# Shaping a nanobody against a TSR2 homolog

The target is the pre-rRNA-processing protein TSR2 homolog from Chalcidoidea: MSEKESDILNIIKRIFSNWTALKMAVEHGMGTKEQAYDFCIYVDKLLSMNEQLHTTDIAAELEDYMDLEFNTKLEDNSETQVAEEIQRFNNYLKLNDQQTWEEETAKLSPIQSWILPHSNVVAHSTLKTENNEMEVDADGWSVIRRKKNK

The starting binder is a 123-residue nanobody: QVQLQESGGGLVQAGDSLRLSCAASGRRLLANAMGWFRQAPGKEREFVAASGWETVYADSVKGRFTISRNNAKNTVYLQMNSLKPEDTAVYYCVAARWGWYSSLNDEESYDYWGQGTQVTVSS

Co-folded model of the target and the binder:
């Protein structure tokens, strides 16, 4: 029953963690870290449920989500820049361009820890060890959601 | 800002099939959870089916009802087969602003509600 994170979801989380408007909204209490995670998943599903999205479709969704869930009006056009980055990586996946995907992923800013599940490793440095990070037993967020079991 | 309009209800006999449609306007619903609730006279509204992160059905309709959607038409459908008198109700189309993950069967997850369409199943 556990869901496995898609490659694009990992990219979305990395991009969102460096998105100043979202970070500031969470830091100032306009929304929670859990809501920011839900936002990442929403965009992942937006991409998977729609074959033909333009960047402007994605940007409009980002703007509406920030307004309605984080009470934040975006006046700096950052939603457009974020949408452009997300669409760029989505296109590499759709074209099965693994080399470009790896090269461009290496250029992204590292994931910032504020978006990571609270009880877990810092994502940019958890390279690996092994796959059996059980805390990660699933991705960190899936584990966190089940952790309310105690 | 989103408006939902149901259609396809009517009077049918037990065992018949009926297909409900719900067209959304005002905004494209590209990844939003959409679904159906129903309310029989004198009863509380109850969940029927939803399409979002996953597809969920109430136990009473599993195997008989199928929800589907066409994002290009901004429309969700409910195919109702093997109808029973117990299925008589007003059917409401619902949509969440997002793909609300934790409670697809909860009324509080849905921000937009249609006016409802009557389905009457005679024995």
């Amino acid at each position: 029953m556990s869901e496995k994170e898609s490659d694009i979801l990992n990219i979305i989380k990395r991009i969102f963690s460096n998105w100043t408007a979202l970070k500031m909204a969470v830091e100032h209490g306009m929304g929670t870290k859990e809501q920011a995670y839900d936002f990442c998943i929403y965009v992942d599903k937006l991409l998977s449920m729609n074959e033909q999205l333009h960047t402007t479709d994605i940007a409009a969704e980002l703007e509406d989500y920030m307004d309605l869930e984080f009470n934040t009006k975006l006046e700096d056009n950052s939603e457009t820049q974020v949408a452009e980055e997300i669409q760029r990586f989505n296109n590499y996946l759709k074209l099965n361009d693994q080399q470009t995907w790896e090269e461009e992923t290496a250029k992204l800013s590292p994931i910032q820890s504020w978006i990571l599940p609270h009880s877990n490793v810092v994502a940019h440095s958890t390279l690996k060890t092994e796959n059996n990070e059980m805390e990660v037993d699933a991705d960190g967020w899936s584990v966190i959601r089940r952790k309310k079991n105690k | 800002q989103v408006q939902l309009q149901e259609s396809g209800g009517g009077l049918v006999q037990a065992g018949d099939s009926l297909r409900l449609s719900c067209a959304a306007s005002g905004r494209r619903l590209l990844a939003n959870a959409m679904g159906w609730f129903r309310q029989a006279p004198g009863k509380e509204r109850e969940f029927v089916a939803a399409s979002g992160w996953e597809t969920v059905y109430a136990d009473s309709v599993k195997g008989r009802f199928t929800i589907s959607r066409n994002n290009a038409k901004n429309t969700v459908y409910l195919q109702m087969n093997s109808l029973k008198p117990e299925d008589t109700a007003v059917y409401y189309c619902v949509a969440a602003r997002w793909g609300w993950y934790s409670s697809l069967n909860d009324e509080e997850s849905y921000d937009y509600w249609g006016q409802g369409t009557q389905v009457t199943v005679s024995s």

The site is a helical surface where target I41, Y42, L46, Y65 and L68 lie among charged residues. From the binder's CDR1, R27 and R28 form salt bridges with target D64 and D57, while L30 and A31 rest against L46. Binder W53 in CDR2 covers I41, Y42 and K45, and W98 in CDR3 sits among Y42, Y65, L68 and E69. Numbering is sequential along each chain, not by an antibody scheme.

All structures and binding outcomes here are computed, not measured. Each step mutates the best design so far, called the reference.

## CDR1 and CDR3 on the helices

Step 1 mutates L to Y at position 30, A to R at 31, N to I at 32 and R to K at 97. The predicted call: binding is sharply down. The variant has no reliable placement on the target. Binder L30 and A31 nestle against target L46 in the reference, so larger side chains may crowd that spot, though no mutation is tested alone. The starting design stays.

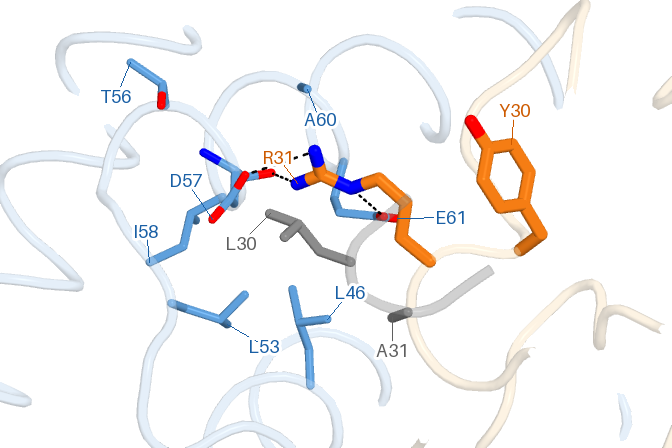
Binder L30Y and A31R near target L46, D57 and E61, with old side chains gray, new ones orange and target residues blue. Dashes in these pictures mark polar contacts in a single prediction; the discussion ignores those that don't recur across predictions.

Step 2 mutates W to F at positions 98 and 100, and S to G at 109. The complex is predicted to be tighter, and this becomes the reference. As the binder shifts, F98 gives up tryptophan's hydrogen bond to target E69, keeps its packing partners and adds D64. The smaller ring may fit better, but it arrives with F100, which grazes target I144, and G109, which makes no steady contact.

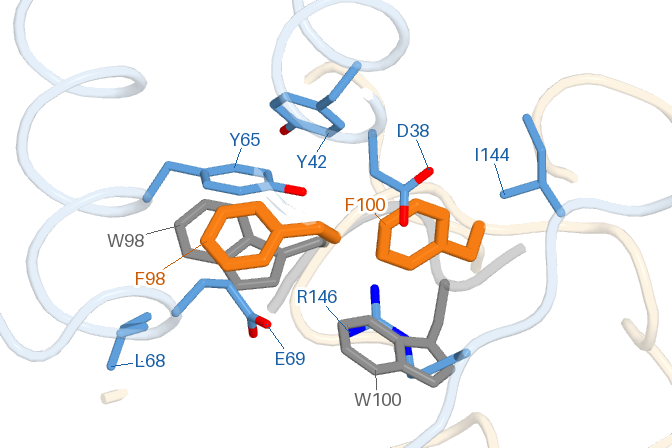
Binder W98F and W100F with target Y42, Y65, L68, E69 and I144.

In step 3, if N to P at position 32 and S to Y at 102 are introduced, binding is expected to improve. Both carry forward. Neither does much directly: P32 loses a faint touch on target Y42, and Y102 only brushes R145. But the binder resettles, and its R97 now forms salt bridges with target E61 and D64. These plausibly outweigh the loss of the R28 salt bridge, A31's packing on L46 and a hydrogen bond from framework N71 to target N50.

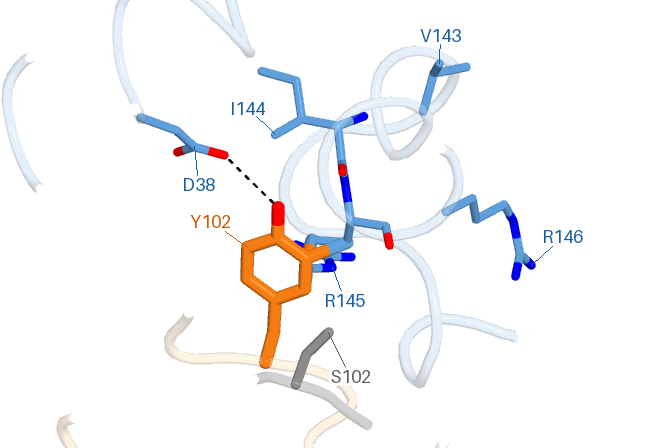
Binder S102Y near target V143, I144 and R145.

## CDR3 and the target's tail

Step 4 makes one change, S to N at position 103. The modelled outcome is essentially no change. The binder moves, but this small polar swap in CDR3 adds only a glancing contact with target R146. The reference keeps serine.

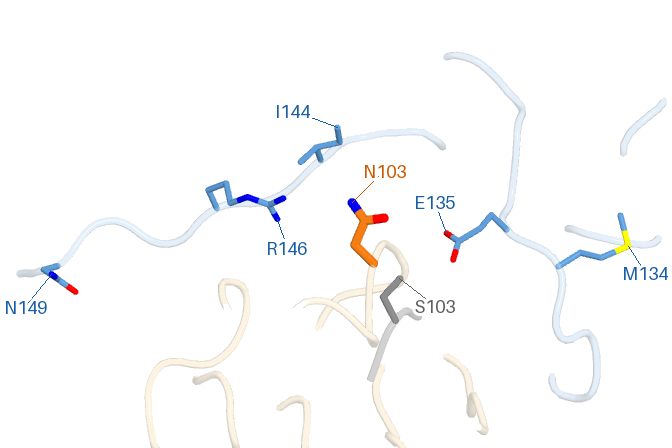
Binder S103N near target I144, R146 and N149.

Step 5 mutates R to G at position 97 and Y to F at 102. The predicted call: binding is far down, and the pair is dropped. No dependable pose emerges. Glycine cannot replace arginine's salt bridges to target E61 and D64, a likelier cause than removing a hydroxyl from Y102, which hardly meets the target.

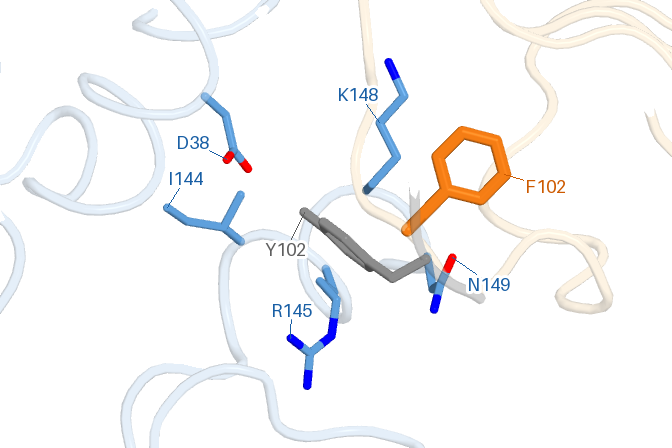
Binder Y102F, laid onto the earlier design's pose, near target D38, I144 and R145.

Step 6 mutates A to L at position 31, F to Y at 100, D to S at 106 and E to D at 108. The complex is predicted to be much looser, so the reference stands. Binder A31 packs against target Y42 and K45, whereas L31 only skims M49. CDR1 rearranges, with L29 taking over L30's contact with E61. Y100 gains packing on target D38 and Y42 and a hydrogen bond to Y65, D108 loses the salt bridge to K150, and position 106 stays clear. Bulk at 31 may be what displaces CDR1.

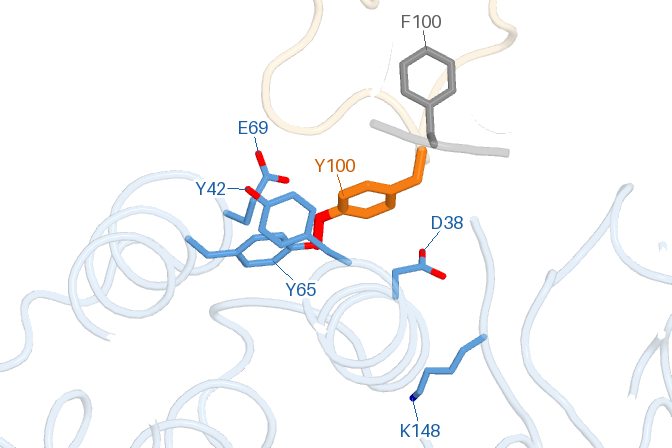
Binder F100Y with target D38, Y42 and Y65.

In step 7, if Y to H at position 102, S to N at 103, N to D at 105 and E to D at 108 are introduced, binding is expected to improve. All four join the reference. The contacts do not explain the gain: H102 and D105 have no steady partner, N103 brushes target R145, and D108 trades the K150 salt bridge for light touches on K147 and K148. That bridge therefore looks dispensable.

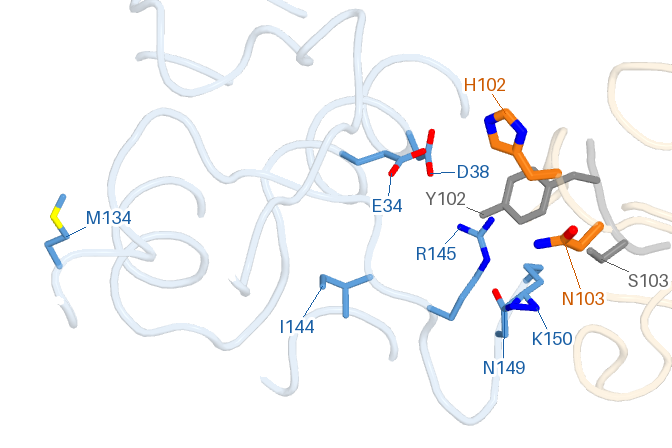
Binder Y102H and S103N near target I144, R145 and K150.

## CDR3 along the helical face

Step 8 makes one change, Y to Q at position 101. The predicted outcome is an improvement, and glutamine is kept. The tyrosine packs on target I41, while glutamine makes no lasting contact. The gain belongs to this mutation, though the contacts do not account for it. Perhaps a flexible polar side chain suits the loop better.

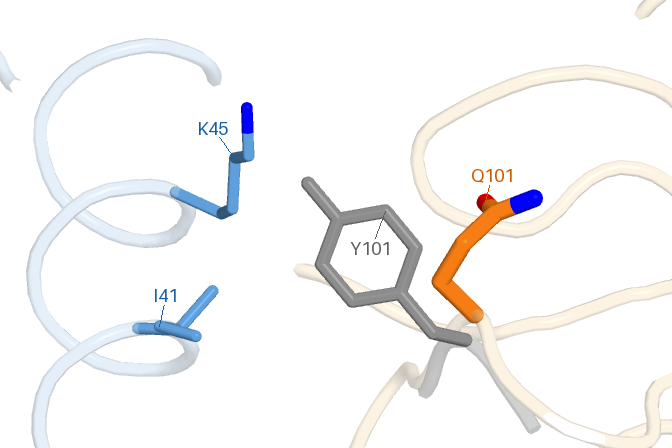
Binder Y101Q beside target I41 and K45.

Step 9 mutates R to G at position 97 and D to E at 108. The predicted call: binding is steeply down, leaving the reference unchanged. As in step 5, the binder finds no convincing position. Earlier references accommodate E108, so suspicion again falls on removing the positive charge that meets target E61 and D64.

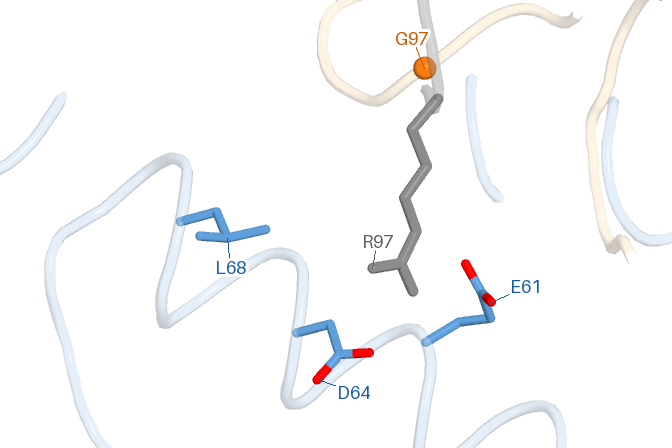
Binder R97G facing target E61, D64 and L68.

Step 10 mutates G to R at position 99, F to Y at 100, Q to R at 101 and D to E at 106. The complex is predicted to be far looser, and none is kept. Binder R99 loses glycine's slight touch on target Y42, and E106 stays clear. Y100 newly packs on target Y42 and K45, while R101 reaches Y37 and I41 and forms a salt bridge with D38. Meanwhile the binder shifts and its W53 comes off Y42, so the new contacts may cost a more valuable one.

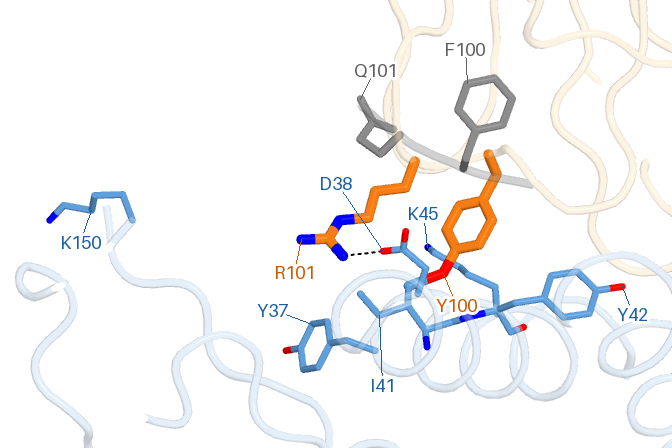
Binder F100Y and Q101R with target Y37, D38, I41, Y42 and K45.

In step 11, if R to H at position 97 and D to Q at 111 are introduced, binding is expected to weaken greatly. The reference holds. Position 111 has no steady contact either way, but H97 abandons target E61 and D64 and merely grazes Y42. Histidine is probably too short and too rarely charged to replace arginine. The binder also slides, and its L30 stops packing on target N50.

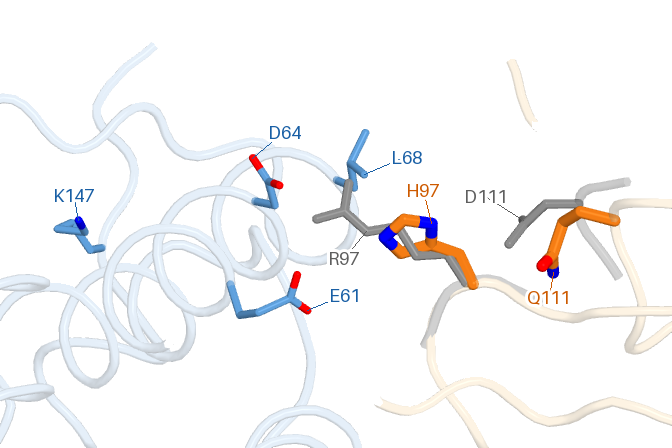
Binder R97H and D111Q with target E61, D64, L68 and K147.

Step 12 makes one change, F to P at position 100. The modelled outcome is a decline, so phenylalanine stays. Neither residue steadily touches the target, yet the pose moves, bringing binder A31 against target K45. Proline restricts the backbone and may bend CDR3 unfavorably near F98.

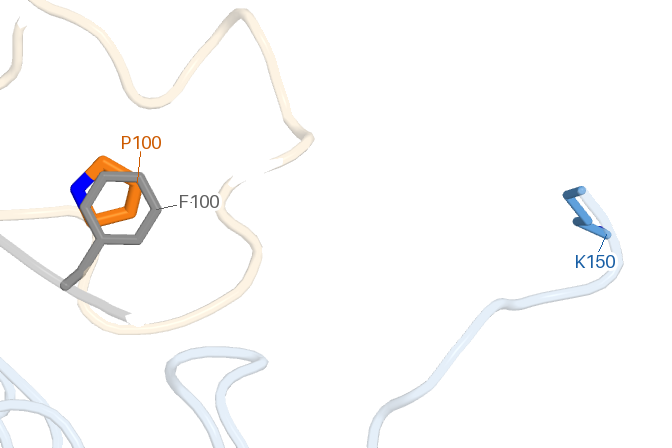
Binder F100P with target K150.

## CDR2 and the patch around Y65

Step 13 mutates E to Y at position 54. The predicted call: binding is heavily down, and glutamate is retained. E54 has no steady partner, and Y54 only flicks target M1. The binder repositions, with its A31 meeting target L46. These contacts hardly explain so large a loss, though a new ring might disturb neighboring W53.

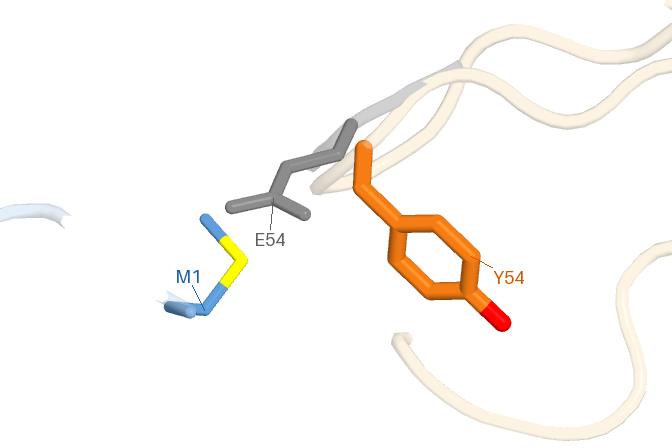
Binder E54Y near target M1, with the old binder laid onto the new pose.

Step 14 mutates F to S at position 98, F to L at 100 and D to K at 111. The complex is predicted to be much looser, and the set is discarded. There is no trustworthy pose to inspect. Of these positions only 98 engages the target in the reference, and serine is probably too small and polar to cover Y42, Y65 and L68.

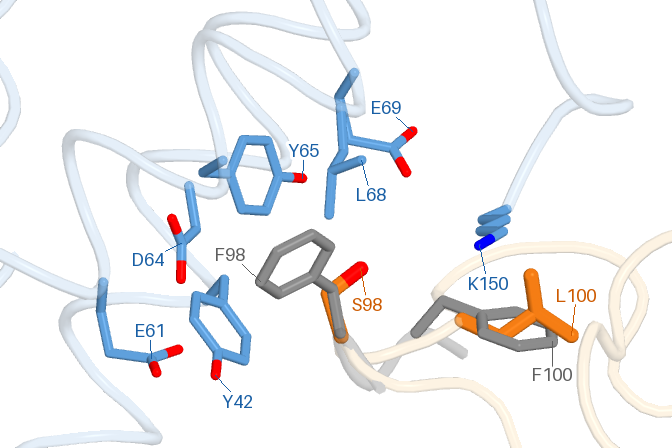
Binder F98S and F100L, laid onto the earlier design's pose, with target Y42, Y65 and L68.

In step 15, if P to H at position 32 and F to W at 98 are introduced, binding is expected to weaken sharply. Neither is kept. H32 packs on target Y42, and W98 keeps phenylalanine's partners while restoring the E69 hydrogen bond. The binder's original R28 and N71 contacts return, but R97 lets go of target E61 and D64. Either mutation could drive this apparent return toward the starting arrangement.

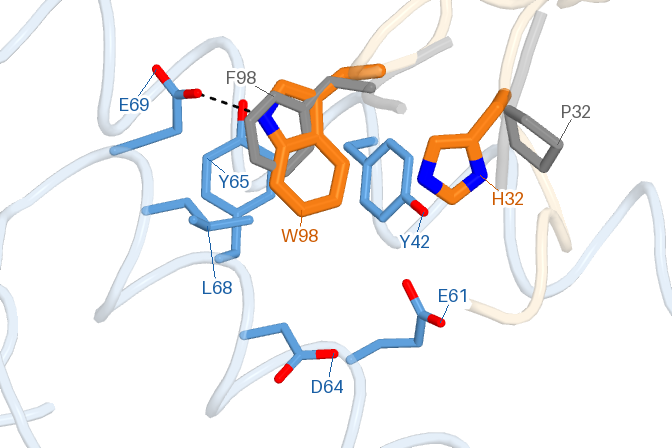
Binder P32H and F98W with target Y42, E61, D64 and E69, with the old binder laid onto the new pose.

## What this target wants

The best design comes from step 8 and combines the mutations of steps 2, 3, 7 and 8. It has a confidently modelled interface and far better predicted binding than the start: QVQLQESGGGLVQAGDSLRLSCAASGRRLLAPAMGWFRQAPGKEREFVAASGWETVYADSVKGRFTISRNNAKNTVYLQMNSLKPEDTAVYYCVAARFGFQHNLDDEDGYDYWGQGTQVTVSS

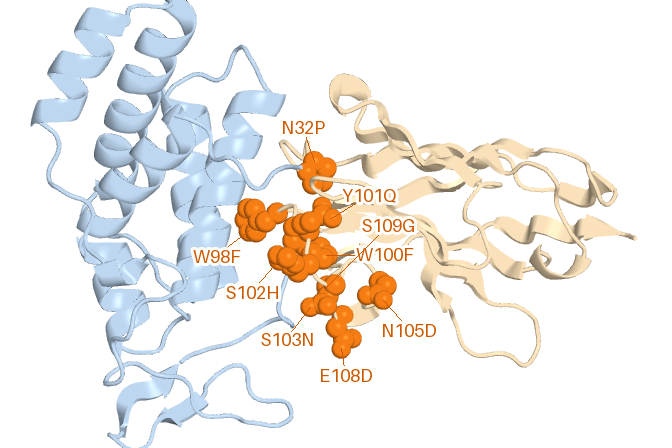
The final complex, target pale blue and binder pale orange, with side chains that differ from the start as orange spheres.

The predictions favor positive charge against the target's acidic patch, with binder R97 bridging E61 and D64 and R27 also pairing with D64. They favor an aromatic ring at 98 against target Y42, Y65 and L68, with phenylalanine in the best designs. Binder W53 covers target I41, Y42 and K45, L30 packs on L46, N50 and E61, and small A31 fits against Y42 and M49. Away from direct contact, they favor Q101 over tyrosine and F100 over proline, while P32 accompanies the pose that engages R97.

They disfavor tyrosine at 54 and, on evidence from combined mutations, replacing R97, enlarging A31 or putting serine at 98. Extra contacts alone are a poor guide here, since several variants gain them while disturbing the central interface and are predicted to bind much less well.